# Fitting a minibinder to a helix-and-strand surface

How does a small protein grip a surface where greasy side chains are mixed with serines, glutamines and an arginine? It has to cover the hydrophobic parts without leaving polar groups stranded. That is the problem posed by this site on a nicotinamide-nucleotide amidohydrolase family protein from an Actinomycetota bacterium.

The target sequence, possibly one domain of the protein: MTEPSVATALIDSLRQSGLKLAVAESLTGGQVAAAIVDVPGASDVFLGGVVAYATAAKTGMLGLSPALLESRGAVDADVAAEMARSCAERFATSCGVSKDRVLGLSSTGVAGPASQDGKPAGTVYVAACLGESIQVLDFHFEGDRNQVREQATQSALGLAVSLLRQL

The starting 74-residue minibinder: MLTEEERRERAERIAENHYRFTGLRVPEDPELIEGLVKMSDERLEELFKKTKKGEPNIEAALAIFDELLERARR

The binder meets the target mainly through its fourth helix. Structures and binding changes alike come from a model's predictions, not from measurements. Each mutant is built on, and compared with, the best design so far, called the incumbent. All mutations are in the binder.

## 1. Leu24→Ile

Leu24, in a binder loop, rests against the target's Phe141 and Gln151. The predicted effect is positive, and Ile24 carries forward. It keeps Gln151 and trades Phe141 for the target's Gln154. Branching closer to the backbone may suit this stretch of target helix.

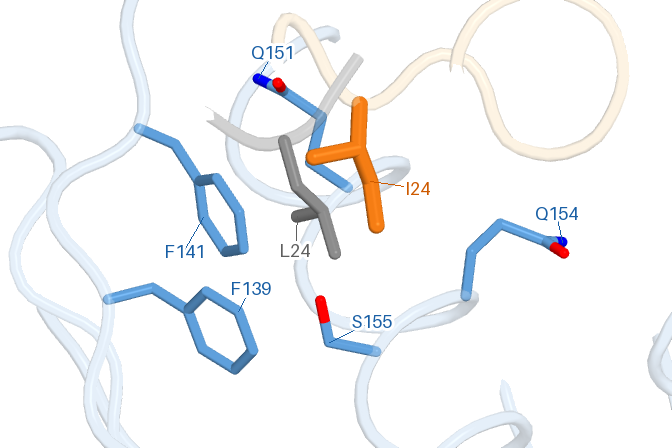
Leu24→Ile beside target Phe141, Gln151 and Gln154, with the old side chain gray, the new one orange and target residues blue. Here and below, any dashes link polar atoms that lie close in one sampled model; the text counts only contacts that most of the models share.

## 2. Glu28→Lys/Phe65→Ile

Loop residue Glu28 lies near a like charge, target Glu142, while Phe65 on helix 4 covers target Ser155 and Gly158. By the model, this mutant is far less likely to bind, and it is dropped. No reliable pose emerges. Perhaps isoleucine cannot fill the space over those small residues, though Lys28 may also contribute.

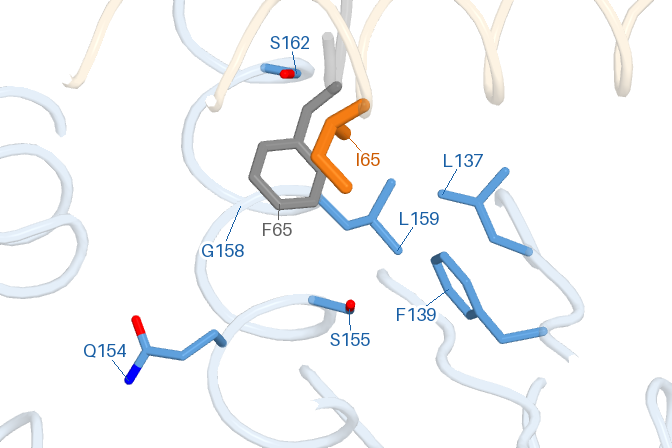
Phe65→Ile near target Ser155, Gly158 and Leu159.

## 3. Thr22→Ser/Phe65→Gln/Arg73→Tyr

Thr22 on helix 1 grazes target Val6 and Gln154. On helix 4, Phe65 covers its serine and glycine patch, and Arg73 hydrogen-bonds to target Gln135. The combination is expected to reduce affinity sharply, so the incumbent stays. The model cannot place the mutant with confidence. Exchanging a hydrophobic ring for a polar amide is one plausible cause.

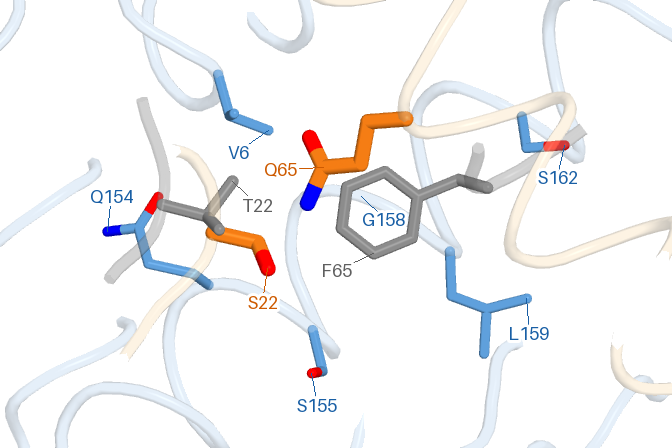
Phe65→Gln and Thr22→Ser, overlaid on the incumbent's pose, with target Val6, Gln154, Ser155 and Gly158.

## 4. Gly23→Thr/Leu62→Met/Arg73→Leu

Loop residue Gly23 brushes target Gln151, Leu62 on helix 4 nestles against target Val161 and Arg165, and Arg73 bonds to target Gln135. The predicted effect is strongly negative, and nothing is kept. With no dependable pose, the cause is uncertain: threonine could strain the loop, or methionine could fit less snugly than leucine.

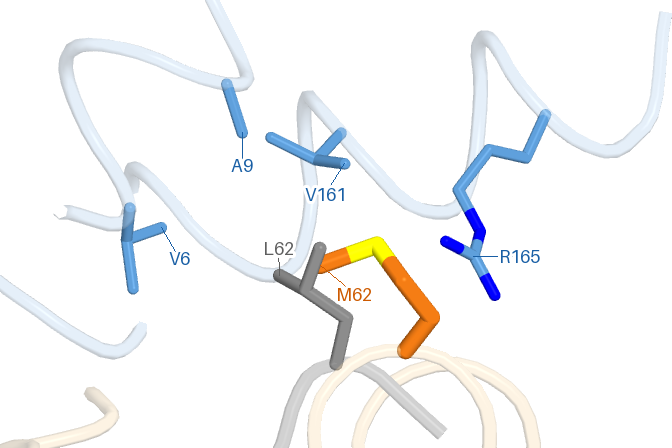
Leu62→Met, overlaid on the incumbent's pose, beside target Val161 and Arg165.

## 5. Glu28→Ile/Leu62→Ser/Leu68→Ser

Glu28 neighbors target Glu142, and Leu62 meets target Val161 and Arg165. Leu68, also on helix 4, lies on Leu137 and Phe139 of a target strand. Binding becomes much less likely in the model, and the incumbent holds. The mutant finds no convincing placement, possibly because two small polar serines strip hydrophobic surface from the binding helix.

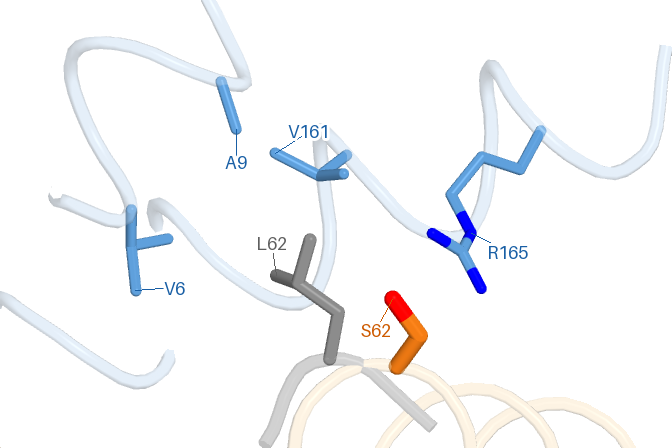
Leu62→Ser, overlaid on the incumbent's pose, near target Val6, Val161 and Arg165.

## 6. Phe21→Met/Arg73→Gln

Phe21 on helix 1 only skims target Pro4 and Gln154, while Arg73 engages target Gln135. This pair is expected to enhance affinity, and both mutations join the incumbent. Met21 settles against target Glu3. Gln73 stays in contact with Gln135 and hydrogen-bonds to target Gln166. An amide both donates and accepts hydrogen bonds, which may suit these glutamines, but either mutation could supply the gain.

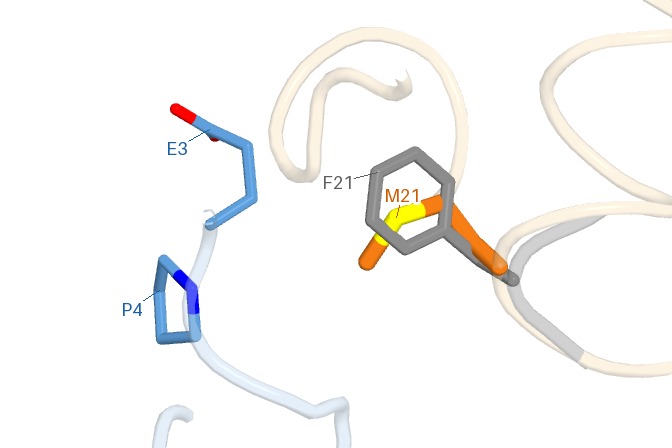
Phe21→Met beside target Glu3 and Pro4.

## 7. Lys49→Glu/Ile64→Val/Leu68→Met

Lys49 on helix 3 and Ile64 on helix 4 make no lasting target contact, whereas Leu68 touches target Leu137 and Phe139. The model finds this mutant more likely to bind, and all three mutations carry forward. Met68 touches the same pair, and the other two still lack steady partners, so the contacts do not explain the improvement.

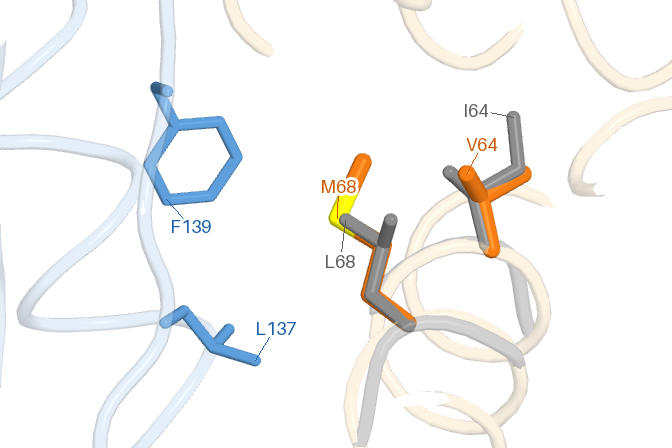
Leu68→Met and Ile64→Val with target Leu137 and Phe139.

## 8. Asn17→Asp/Ile58→Leu

Asn17 on helix 1 has no regular target partner. Ile58 on helix 4 sits against target Pro4 and Val6, with a backbone hydrogen bond to target Glu3. A large loss of affinity is predicted, and the pair is discarded. Leu58 keeps Pro4 and Val6 and adds target Ser5, but lacks the hydrogen bond. That shift need not be leucine's doing, since the new charge at position 17 might disturb the binder itself.

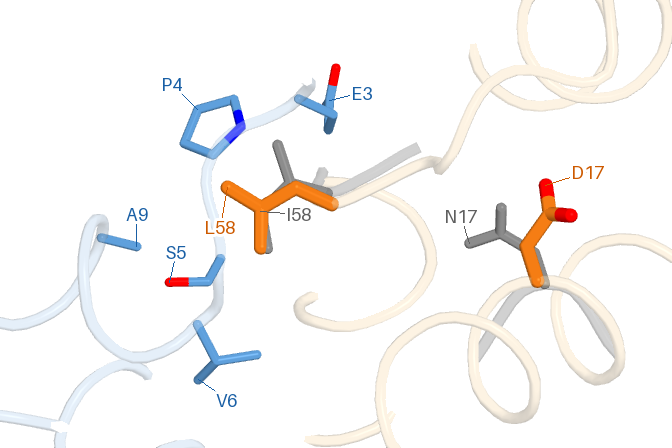
Ile58→Leu and Asn17→Asp with target Glu3, Pro4, Ser5 and Val6.

## 9. Met21→Lys/Met68→Tyr

In the incumbent, Met21 lightly touches target Glu3 and Pro4, and Met68 spans target Leu137 and Phe139. Here the predicted effect is strongly negative, so both methionines stay. Lys21 makes no steady contact, and Tyr68 retains only Leu137. A rigid ring with a hydroxyl may fit this greasy patch poorly, although its effect cannot be separated from the lysine's.

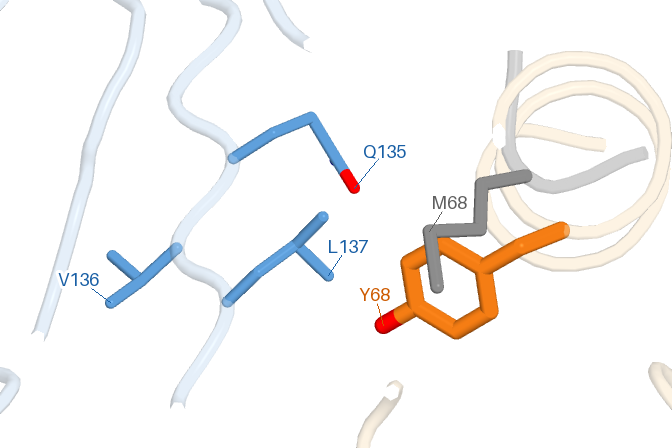
Met68→Tyr near target Gln135 and Leu137, with the incumbent overlaid on the mutant's pose.

## 10. Tyr19→Glu/Leu44→Ile/Ile58→Leu

Neither Tyr19 on helix 1 nor Leu44 on helix 3 consistently reaches the target, while Ile58 holds target Glu3, Pro4 and Val6. The mutant is less likely to bind, by the model, and is set aside. Leu58 preserves those contacts, and binder Arg25 even gains a salt bridge to target Glu142 and a backbone hydrogen bond to target Gln151. The contacts leave the loss unexplained.

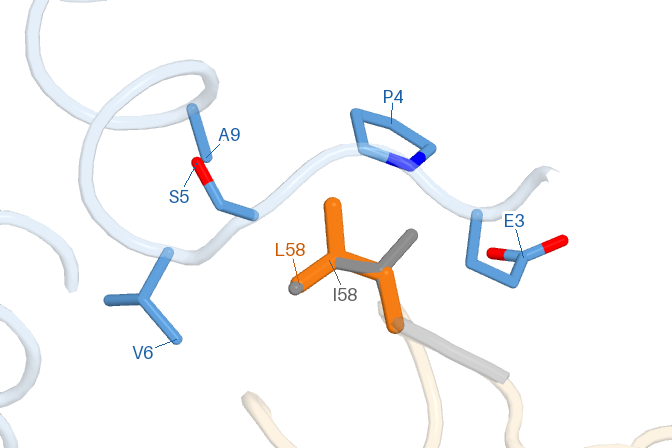
Ile58→Leu against target Glu3, Pro4 and Val6.

## 11. Asp66→Glu/Met68→Leu

Asp66 on helix 4 hydrogen-bonds to target Ser162 and forms a salt bridge with target Arg165. Met68 covers target Leu137 and Phe139. Expected affinity falls steeply, leaving the incumbent in place. The restored Leu68 keeps both partners, but Glu66 only grazes Ser162 and Arg165. Glutamate's extra carbon probably moves the charge out of position, though the reversion may cost something too.

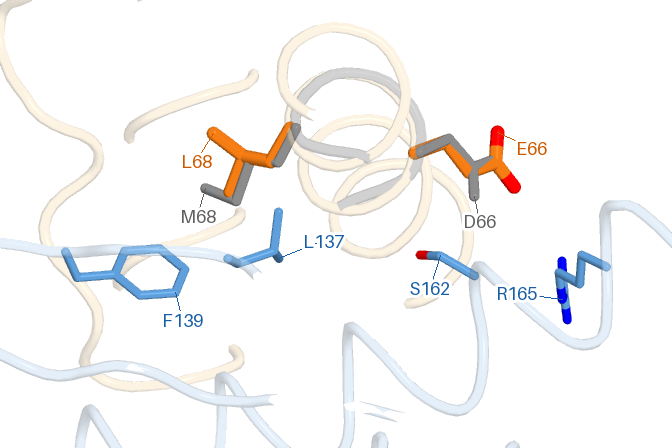
Asp66→Glu and Met68→Leu with target Leu137, Phe139, Ser162 and Arg165.

## 12. Glu55→Ile/Leu62→Ile/Leu69→Gln

Loop residue Glu55 skims the target's first three residues, and Leu62 meets target Val161 and Arg165. Leu69 on helix 4 tucks among target Gln135, Ser162, Leu163 and Gln166. The model rates binding far less likely, and none of these mutations survives. There is no trustworthy pose to inspect. Burying an amide at 69 or moving the branch at 62 could each spoil the fit.

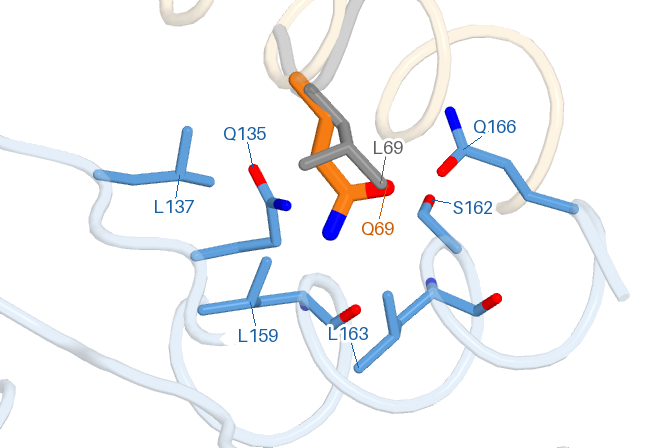
Leu69→Gln, overlaid on the incumbent's pose, among target Gln135, Ser162, Leu163 and Gln166.

## 13. Asn57→Lys/Ile58→Phe/Glu70→His

Loop residue Asn57 brushes target Glu3, Ile58 rests on target Pro4 and Val6, and Glu70 on helix 4 just reaches target Gln166. Together the mutations are expected to reduce affinity greatly, and they are dropped. The binder's placement becomes uncertain. Phenylalanine may be too bulky at 58, but two charge changes cloud that reading.

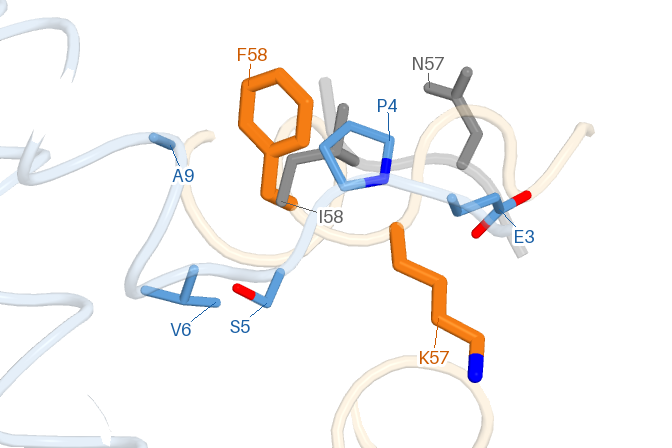
Ile58→Phe and Asn57→Lys near target Glu3, Pro4 and Val6.

## 14. Asn57→Ser/Ile58→Leu

Asn57 and Ile58 both face the target's N-terminal stretch, from Glu3 to Val6. The predicted effect is about neutral, and the incumbent remains. Ser57 still brushes Glu3, while Leu58 keeps the backbone hydrogen bond and the packing. Leucine thus seems tolerable here, suggesting that its companion mutations contribute to the losses in mutants 8 and 10.

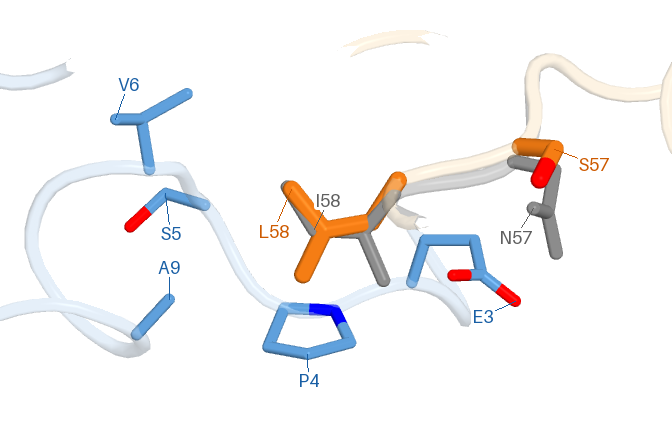
Ile58→Leu and Asn57→Ser beside target Glu3, Pro4 and Val6.

## 15. Phe65→Tyr/Gln73→Asn

Phe65 lies over target Ser155 and Gly158, and Gln73 now hydrogen-bonds to both target Gln135 and Gln166. This mutant is much less likely to bind, by the model, and is not kept. Tyr65 covers the same residues, while the shorter Asn73 loses Gln166. That lost bond, an awkwardly buried hydroxyl, or both may be responsible.

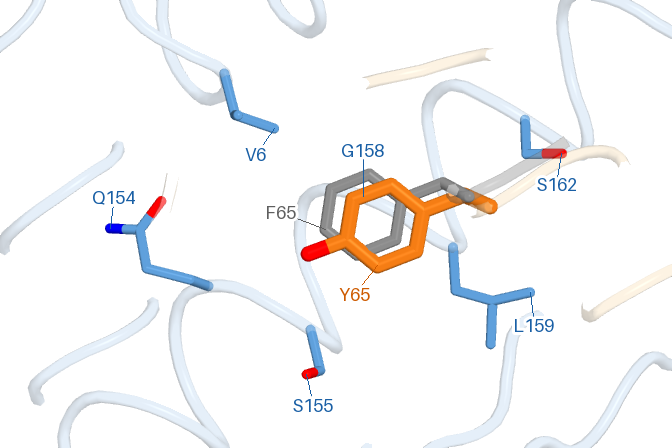
Phe65→Tyr near target Val6, Ser155 and Gly158.

## What this target wants

The best design overall is mutant 7: MLTEEERRERAERIAENHYRMTGIRVPEDPELIEGLVKMSDERLEELFEKTKKGEPNIEAALAVFDEMLERAQR

It carries Phe21→Met/Leu24→Ile/Lys49→Glu/Ile64→Val/Leu68→Met/Arg73→Gln. The model places it confidently and finds it far more likely to bind than the starting design.

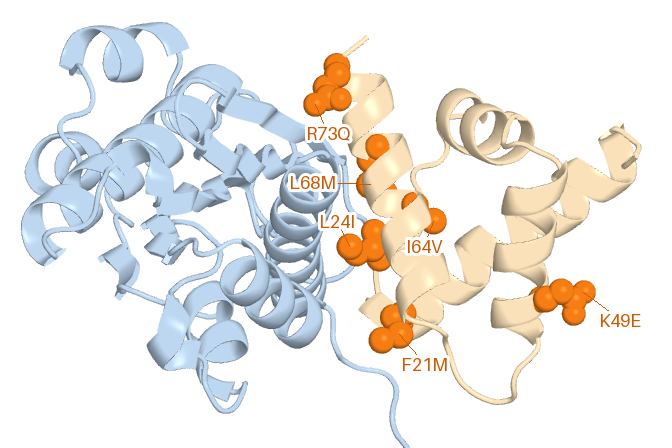
The final complex, with the target pale blue, the binder pale orange and side chains that differ from the start as orange spheres.

The predictions favor a hydrophobic stripe along binder helix 4. That means isoleucine, or perhaps leucine, at 58 against target Pro4 and Val6, leucine at 62 against target Val161, and phenylalanine at 65 over target Ser155 and Gly158. Methionine or leucine at 68 covers target Leu137 and Phe139, and leucine at 69 meets target Leu163.

Around the stripe, they favor polar groups with suitable reach: Glu59 and Asp66 for target Arg165, with Asp66 also bonding to target Ser162, and Gln73 for target Gln135 and Gln166. Binder Ile24, against target Gln151 and Gln154, is the only gain traced to a single mutation.

The predictions argue against polar replacements in the stripe, aromatic rings at 58 or 68, a longer acid at 66, and the substitutions tried at 62 and 65. All of these come bundled with other mutations, so each caution is an inference.